# Mutations in a nanobody directed at acyl carrier protein

Target, acyl carrier protein from the Terrabacteria group: MKDRILNILKSMDDSVDYVSETKLIDDKVIDSLTLTALISELESEFNIEIDMDDIVPENFNSVDAMTELVERLQDEQ

Starting nanobody (both chains numbered sequentially): EVQLVESGGGVVQPGGSLRLSCVASRITVSESIMAWYRQTPGNQRDWLATIFPLDRTLYADSVKGRFTVSRDNAKNTVYLQMNSLRPEDTALYYCRDVLDNYWGQGTLVTVSS

Backbone model:
């Protein structure tokens, strides 16, 4: 699952070392336009619905956080 | 610094309409994820509507079809058009920059006979 999320991120911007980053949102590595597209790609790839309550920096600041979010949403939906 | 200033609140009868405004400074609303919330005394703030870059929108089920979020990029302003208002819509309404977590001061809407 983590590798699939990494592939999506690299398709948007291949210049970032996503594995080492823990502040992707906080440091504006991912801006609001990019995050909007990322949410759509995650929903499509994993057949999940990301709700407004899920759109917080904590869930998107790292690939590990995104992986945990996707896993939780797959289990709940 | 960043300021969000809501206005347009007031007293309106059930079935009436109001348009709220949120004027932003030191951020660009067209490049931000902006949202509207409301709060009643003793309760948490409830999410109502979000507008994303390129004008994608989301709505809470409780307001879908009655409320519309929009923006005017030239005025750096986000709007909430509220139609078919009900007494249950009485609340303090806030705008928010979602990712940077900036909030306005709120504008009071009272729906009463």
């Amino acid at each position: 699952m983590k590798d699939r999320i990494l592939n999506i991120l690299k398709s948007m911007d291949d210049s970032v070392d996503y594995v080492s980053e823990t502040k992707l949102i906080d440091d504006k590595v991912i801006d609001s336009l990019t995050l909007t597209a990322l949410i759509s790609e995650l929903e499509s790839e994993f057949n999940i619905e990301i709700d407004m309550d899920d759109i917080v920096p904590e869930n998107f600041n790292s690939v590990d956080a995104m992986t945990e979010l996707v896993e939780r949403l797959q289990d709940e939906q | 610094e960043v300021q969000l200033v809501e206005s347009g609140g007031g007293v309106v009868q059930p079935g009436g309409s109001l348009r709220l405004s949120c004027v932003a400074s030191r951020i660009t609303v067209s490049e931000s994820i902006m949202a509207w919330y409301r709060q009643t005394p003793g309760n948490q703030r409830d999410w109502l509507a979000t507008i994303f870059p390129l004008d994608r929108t989301l709505y809470a089920d409780s307001v879908k079809g009655r409320f519309t979020v929009s923006r005017d990029n030239a005025k750096n302003t986000v709007y909430l058009q509220m139609n078919s208002l009900r007494p249950e819509d009485t609340a303090l309404y806030y705008c928010r920059d979602v990712l940077d977590n900036y909030w306005g001061q709120g504008t009071l809407v009272t729906v009463s006979s």

All structures and binding effects described here were computed, not measured.

(1) For the variant with threonine 50 to aspartate in the binder's CDR2, predicted affinity declined sharply from the starting design. Thr50 had rested against target Met52, and the mutant could not be placed reliably on the target. A charge beside that nonpolar side chain was probably costly to bury.

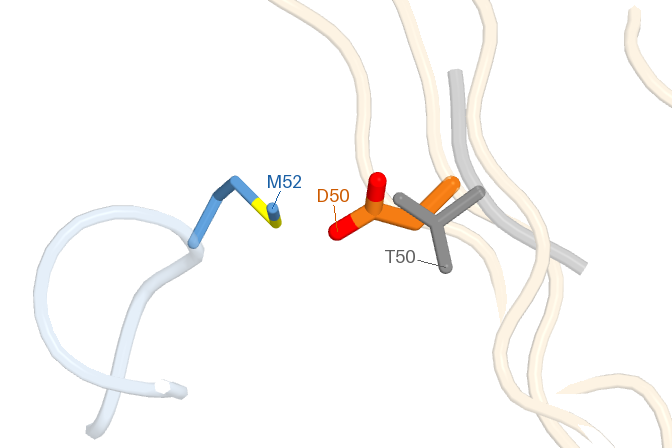
Threonine 50 to aspartate beside target Met52, with the old side chain gray, the new one orange and the target blue. The close-ups each come from a single predicted structure, whose polar contacts are dashed; only those that persist from model to model count as bonds in the text.

(2) Under isoleucine 33 to leucine (CDR1) and proline 53 to aspartate (CDR2), modelled binding was far worse. Binder Ile33 had contacted target Ser32, and Pro53 had contacted target Ser32 and Leu33. No dependable bound arrangement emerged. Replacing a rigid ring with a charge may have disturbed the loop, although either mutation could have been responsible.

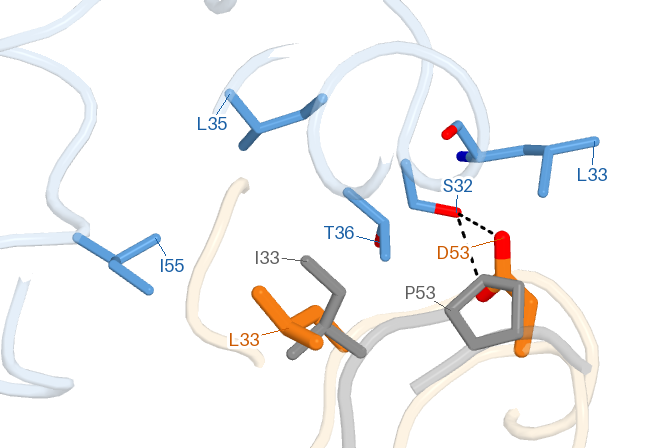
Proline 53 to aspartate and isoleucine 33 to leucine near target Ser32 and Leu33.

(3) In this model, proline 53 to serine with leucine 99 to methionine (CDR3) appeared to leave the nanobody much worse at binding. Ser53 kept the contact with target Leu33 and hydrogen-bonded to target Thr36 and the Ser32 backbone. Met99 retained target Ile25 and Leu35 and reached Ile55, Val56 and Pro57, but both it and binder Ile33 lost their packing against target Ser32. The added contacts apparently failed to offset lost packing or loop rigidity.

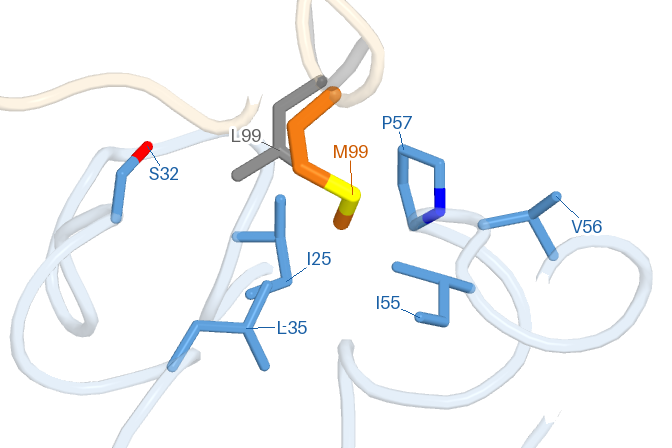
Leucine 99 to methionine among target Ile25, Leu35, Ile55 and Pro57.

(4) Once leucine 54 to proline (CDR2) and valine 98 to glutamine (CDR3) were introduced, the predicted interaction remained about as strong as in the running best. Pro54 only grazed target Leu33, where leucine had packed. Gln98 kept valine's contact with target Met52 and hydrogen-bonded to the Met52 and Ile55 backbones, while binder Glu31 gained a backbone hydrogen bond to target Ser32. Gains and losses may have cancelled, and the starting design was retained.

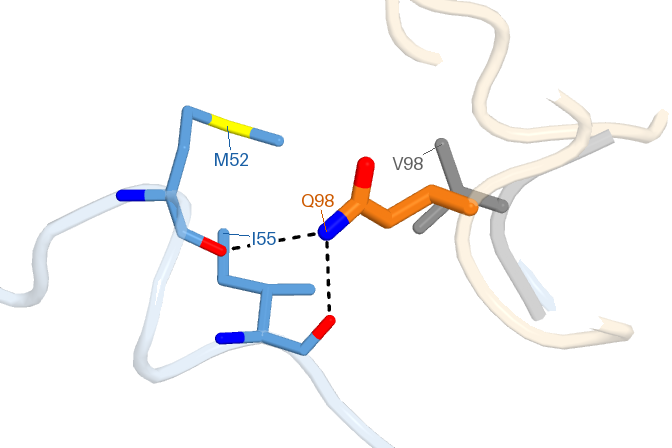
Valine 98 to glutamine beside target Met52 and Ile55.

(5) Arginine 56 to lysine in CDR2 improved predicted binding, and this variant became the running best. Arg56 had hydrogen-bonded to target Ser40, whereas Lys56, also positively charged, made no persistent target contact. The contacts did not explain the gain.

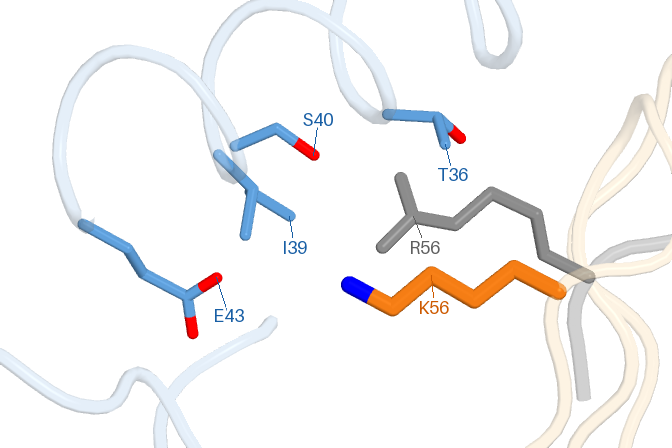
Arginine 56 to lysine near target Thr36, Ser40 and Glu43.

(6) With serine 32 to alanine in CDR1, computed binding was probably indistinguishable from the running best. Both side chains only brushed the target's own Ser32, suggesting that the binder's hydroxyl contributed little. The mutation was not kept.

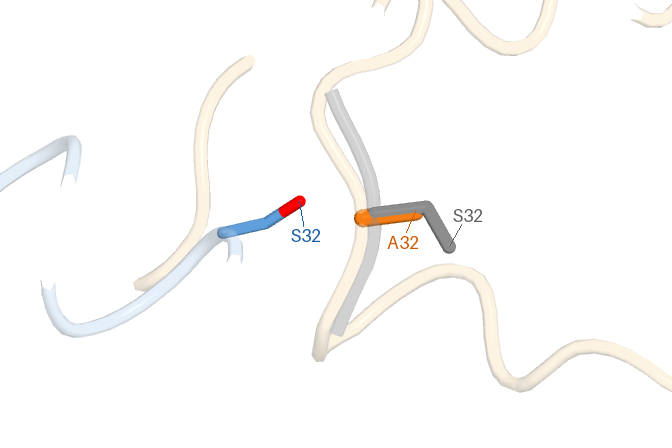
Binder serine 32 to alanine beside target Ser32.

(7) For the variant combining binder serine 32 to tryptophan with aspartate 100 to tyrosine (CDR3), predicted affinity declined. Trp32 reached target Lys28, while Tyr100 lay against target Ile25 and Lys28 and hydrogen-bonded to the Ile25 backbone. The salt bridge from Asp100 to Lys28 was gone, however, and aromatic packing may have been a poor substitute for paired charges.

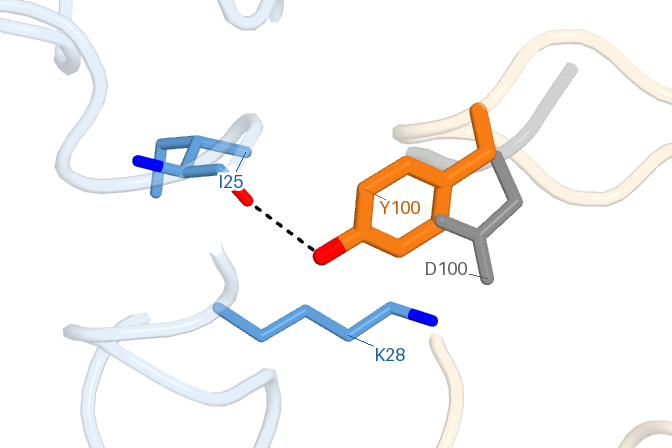
Aspartate 100 to tyrosine beside target Ile25 and Lys28.

(8) Under glutamate 31 to leucine (CDR1) and leucine 99 to isoleucine, modelled binding was better, and both were carried forward. Leu31 skimmed target Ser32, as glutamate had, and also Leu33. Leu99 had packed against target Ile25, Ser32 and Leu35, but Ile99 kept only Leu35. Removing a peripheral charge or fitting a more constrained side chain may have helped, but neither effect was isolated.

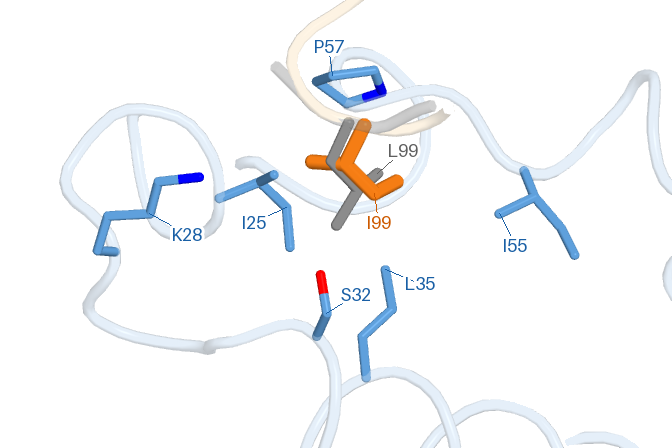
Leucine 99 to isoleucine among target Ile25, Ser32 and Leu35.

(9) In this model, threonine 50 to isoleucine with isoleucine 99 to alanine appeared to make binding far worse. Ile50 still met target Met52, but Ala99 only grazed target Leu35 and nearby residues. Binder Ile33 gained contact with Leu35, and binder Val98 shifted from target Met52 to Ile55. Alanine probably left a gap that this repacking could not make good, although Ile50 may also have contributed.

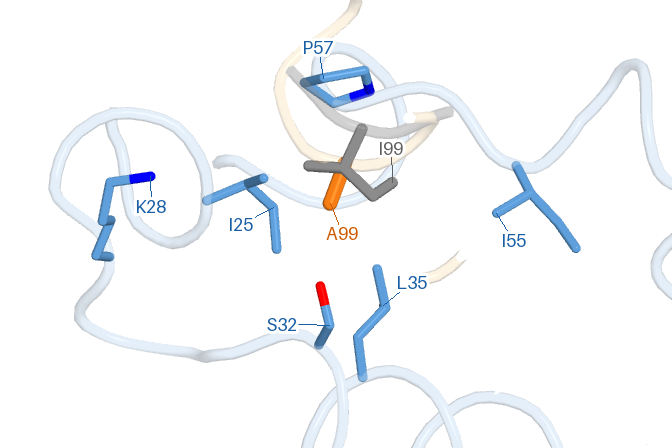
Isoleucine 99 to alanine among target Ile25, Ser32, Leu35 and Pro57.

(10) Once leucine 54 to phenylalanine and aspartate 100 to asparagine were introduced, the predicted interaction was undermined. Phe54 preserved the packing against target Leu33, whereas neutral Asn100 scarcely reached target Lys28. The lost salt bridge was the likelier cause.

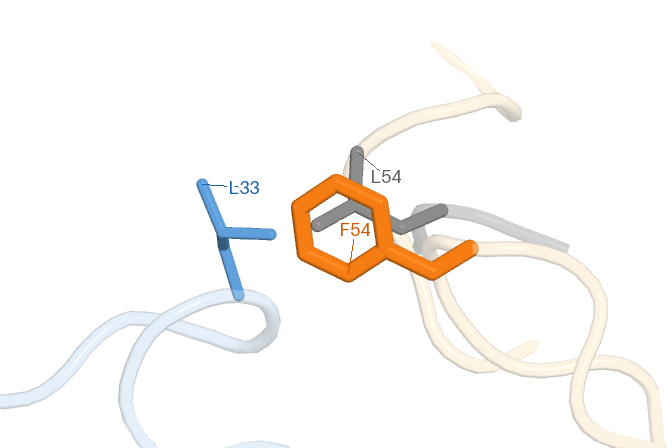
Leucine 54 to phenylalanine beside target Leu33.

(11) Reverting leucine 31 to glutamate, together with isoleucine 33 to valine, greatly weakened predicted binding. Binder position 31 stayed in marginal contact with target Ser32 and Leu33, while the shorter Val33 lost isoleucine's packing against that serine. The restored charge, the reduced bulk or both may have mattered.

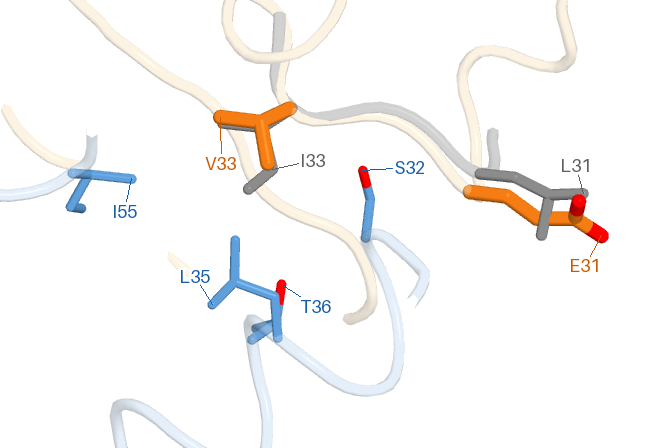
Isoleucine 33 to valine and leucine 31 to glutamate near target Ser32 and Leu35.

(12) With threonine 50 to serine and aspartate 100 to asparagine, computed binding was looser than in the running best. Ser50 still lay against target Met52, and Asn100 formed a hydrogen bond to target Lys28 in place of the salt bridge. This again suggested a preference for a negative charge, although losing threonine's methyl group could also have cost something.

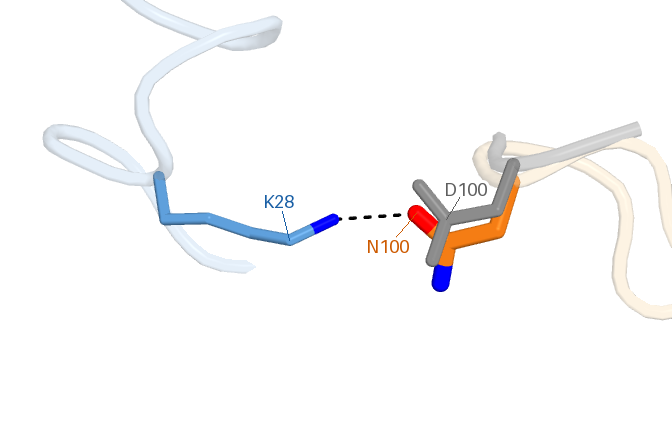
Aspartate 100 to asparagine beside target Lys28.

(13) For the variant with phenylalanine 52 to valine in CDR2, predicted affinity declined steeply. Phe52 had spanned target Thr36 and Ile55, whereas Val52 reached only Thr36. Valine, short and branched next to the backbone, probably filled this space poorly.

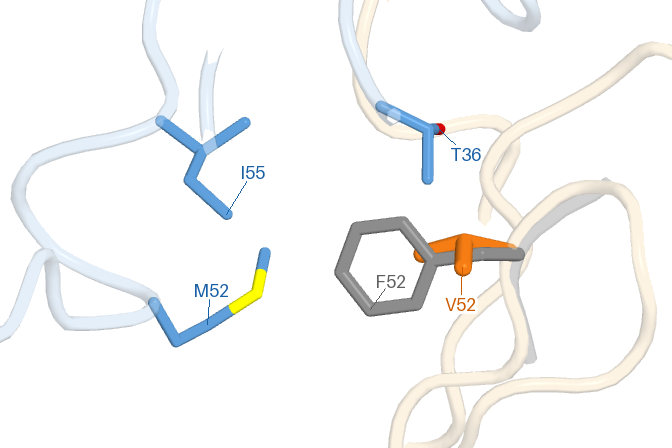
Phenylalanine 52 to valine near target Thr36, Met52 and Ile55.

(14) Under proline 53 to glycine and isoleucine 99 to phenylalanine, modelled binding was much worse. Pro53 had rested on target Leu33 and Ile99 on target Leu35, but the mutant gave no trustworthy complex. Glycine may have loosened CDR2, or the aromatic ring may have been too bulky.

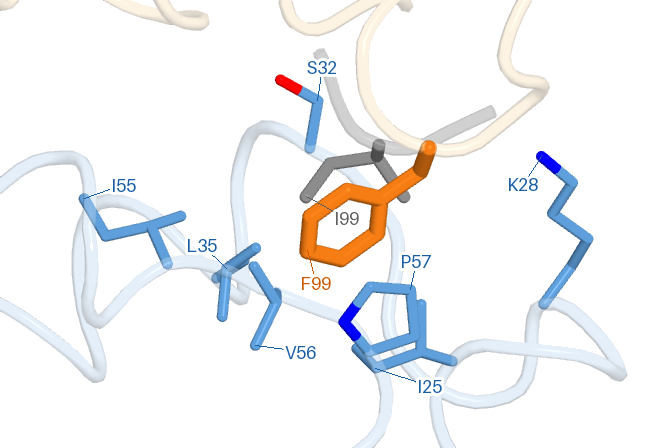
Isoleucine 99 to phenylalanine among target Ile25, Leu35, Ile55 and Pro57.

(15) In this model, binder serine 32 to valine with isoleucine 99 to valine appeared to leave the nanobody worse at binding. Val32, like serine, hardly engaged target Ser32. Val99, one carbon smaller than isoleucine, kept only glancing contact with target Leu35 and its surroundings, suggesting that it underfilled the site.

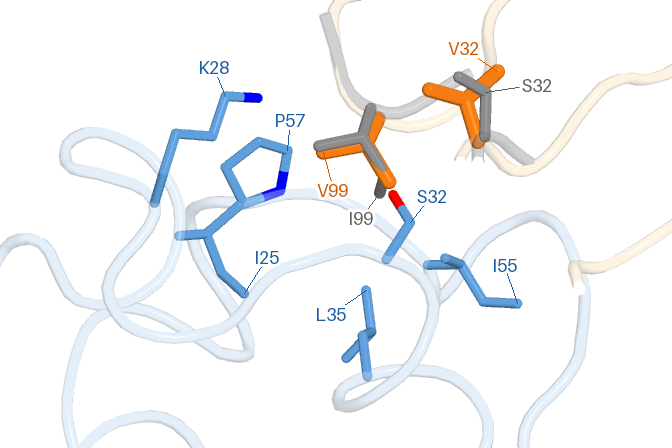
Isoleucine 99 to valine and binder serine 32 to valine near target Ile25, Ser32 and Leu35.

(16) Once phenylalanine 52 to leucine and threonine 57 to leucine were introduced in CDR2, the predicted interaction was strengthened, and both were kept. Leu52 held target Thr36 but lost Ile55, so that loss alone was unlikely to explain the earlier Val52 result. Neither residue at binder position 57 steadily contacted the target, while binder Lys56 gained packing against Thr36. The loop may have settled more favorably, but neither mutation could be credited alone.

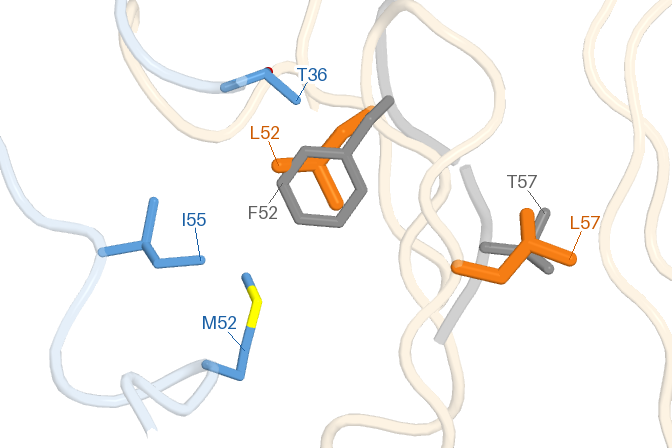
Phenylalanine 52 to leucine and threonine 57 to leucine, with target Thr36, Met52 and Ile55.

Variant 16 was the best overall. It carried Leu31, Leu52, Lys56, Leu57 and Ile99 and was predicted to bind far better than the starting design. Its interface was modelled with confidence and included a salt bridge from Lys56 to target Glu43.

Final nanobody: EVQLVESGGGVVQPGGSLRLSCVASRITVSLSIMAWYRQTPGNQRDWLATILPLDKLLYADSVKGRFTVSRDNAKNTVYLQMNSLRPEDTALYYCRDVIDNYWGQGTLVTVSS

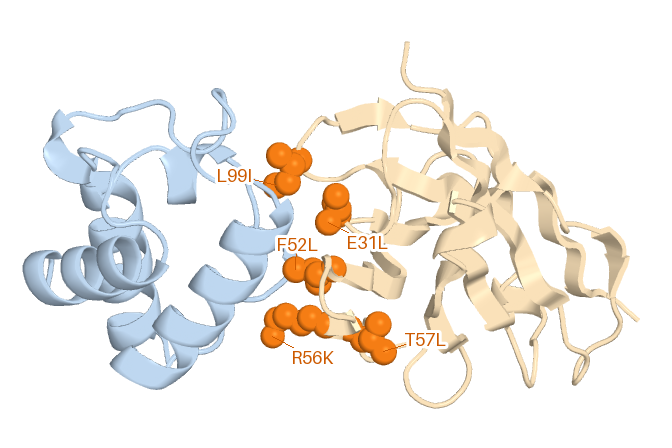
The final complex, with the target pale blue, the binder pale orange and the mutated side chains as orange spheres.

Overall, the predictions favored close, mostly nonpolar packing supported by complementary charges. Binder Trp47, Thr50 and Val98 lay against target Met52. Binder Ile33, Pro53 and Leu54 covered target Ser32 and Leu33. Medium-sized aliphatic side chains served at positions 52 and 99, with leucine on target Thr36 and isoleucine on target Leu35. Negative Asp100 suited target Lys28, and positive Lys56 suited target Glu43. Leucines at binder positions 31 and 57 accompanied gains despite little direct contact.

The predictions argued most clearly against aspartate at binder position 50 and valine at 52. Paired mutations also counted against replacing Ile33 or Pro53, neutralizing Asp100, or placing a smaller, longer or aromatic side chain at 99. Extra hydrogen bonds or contacts did not in themselves signal tighter predicted binding.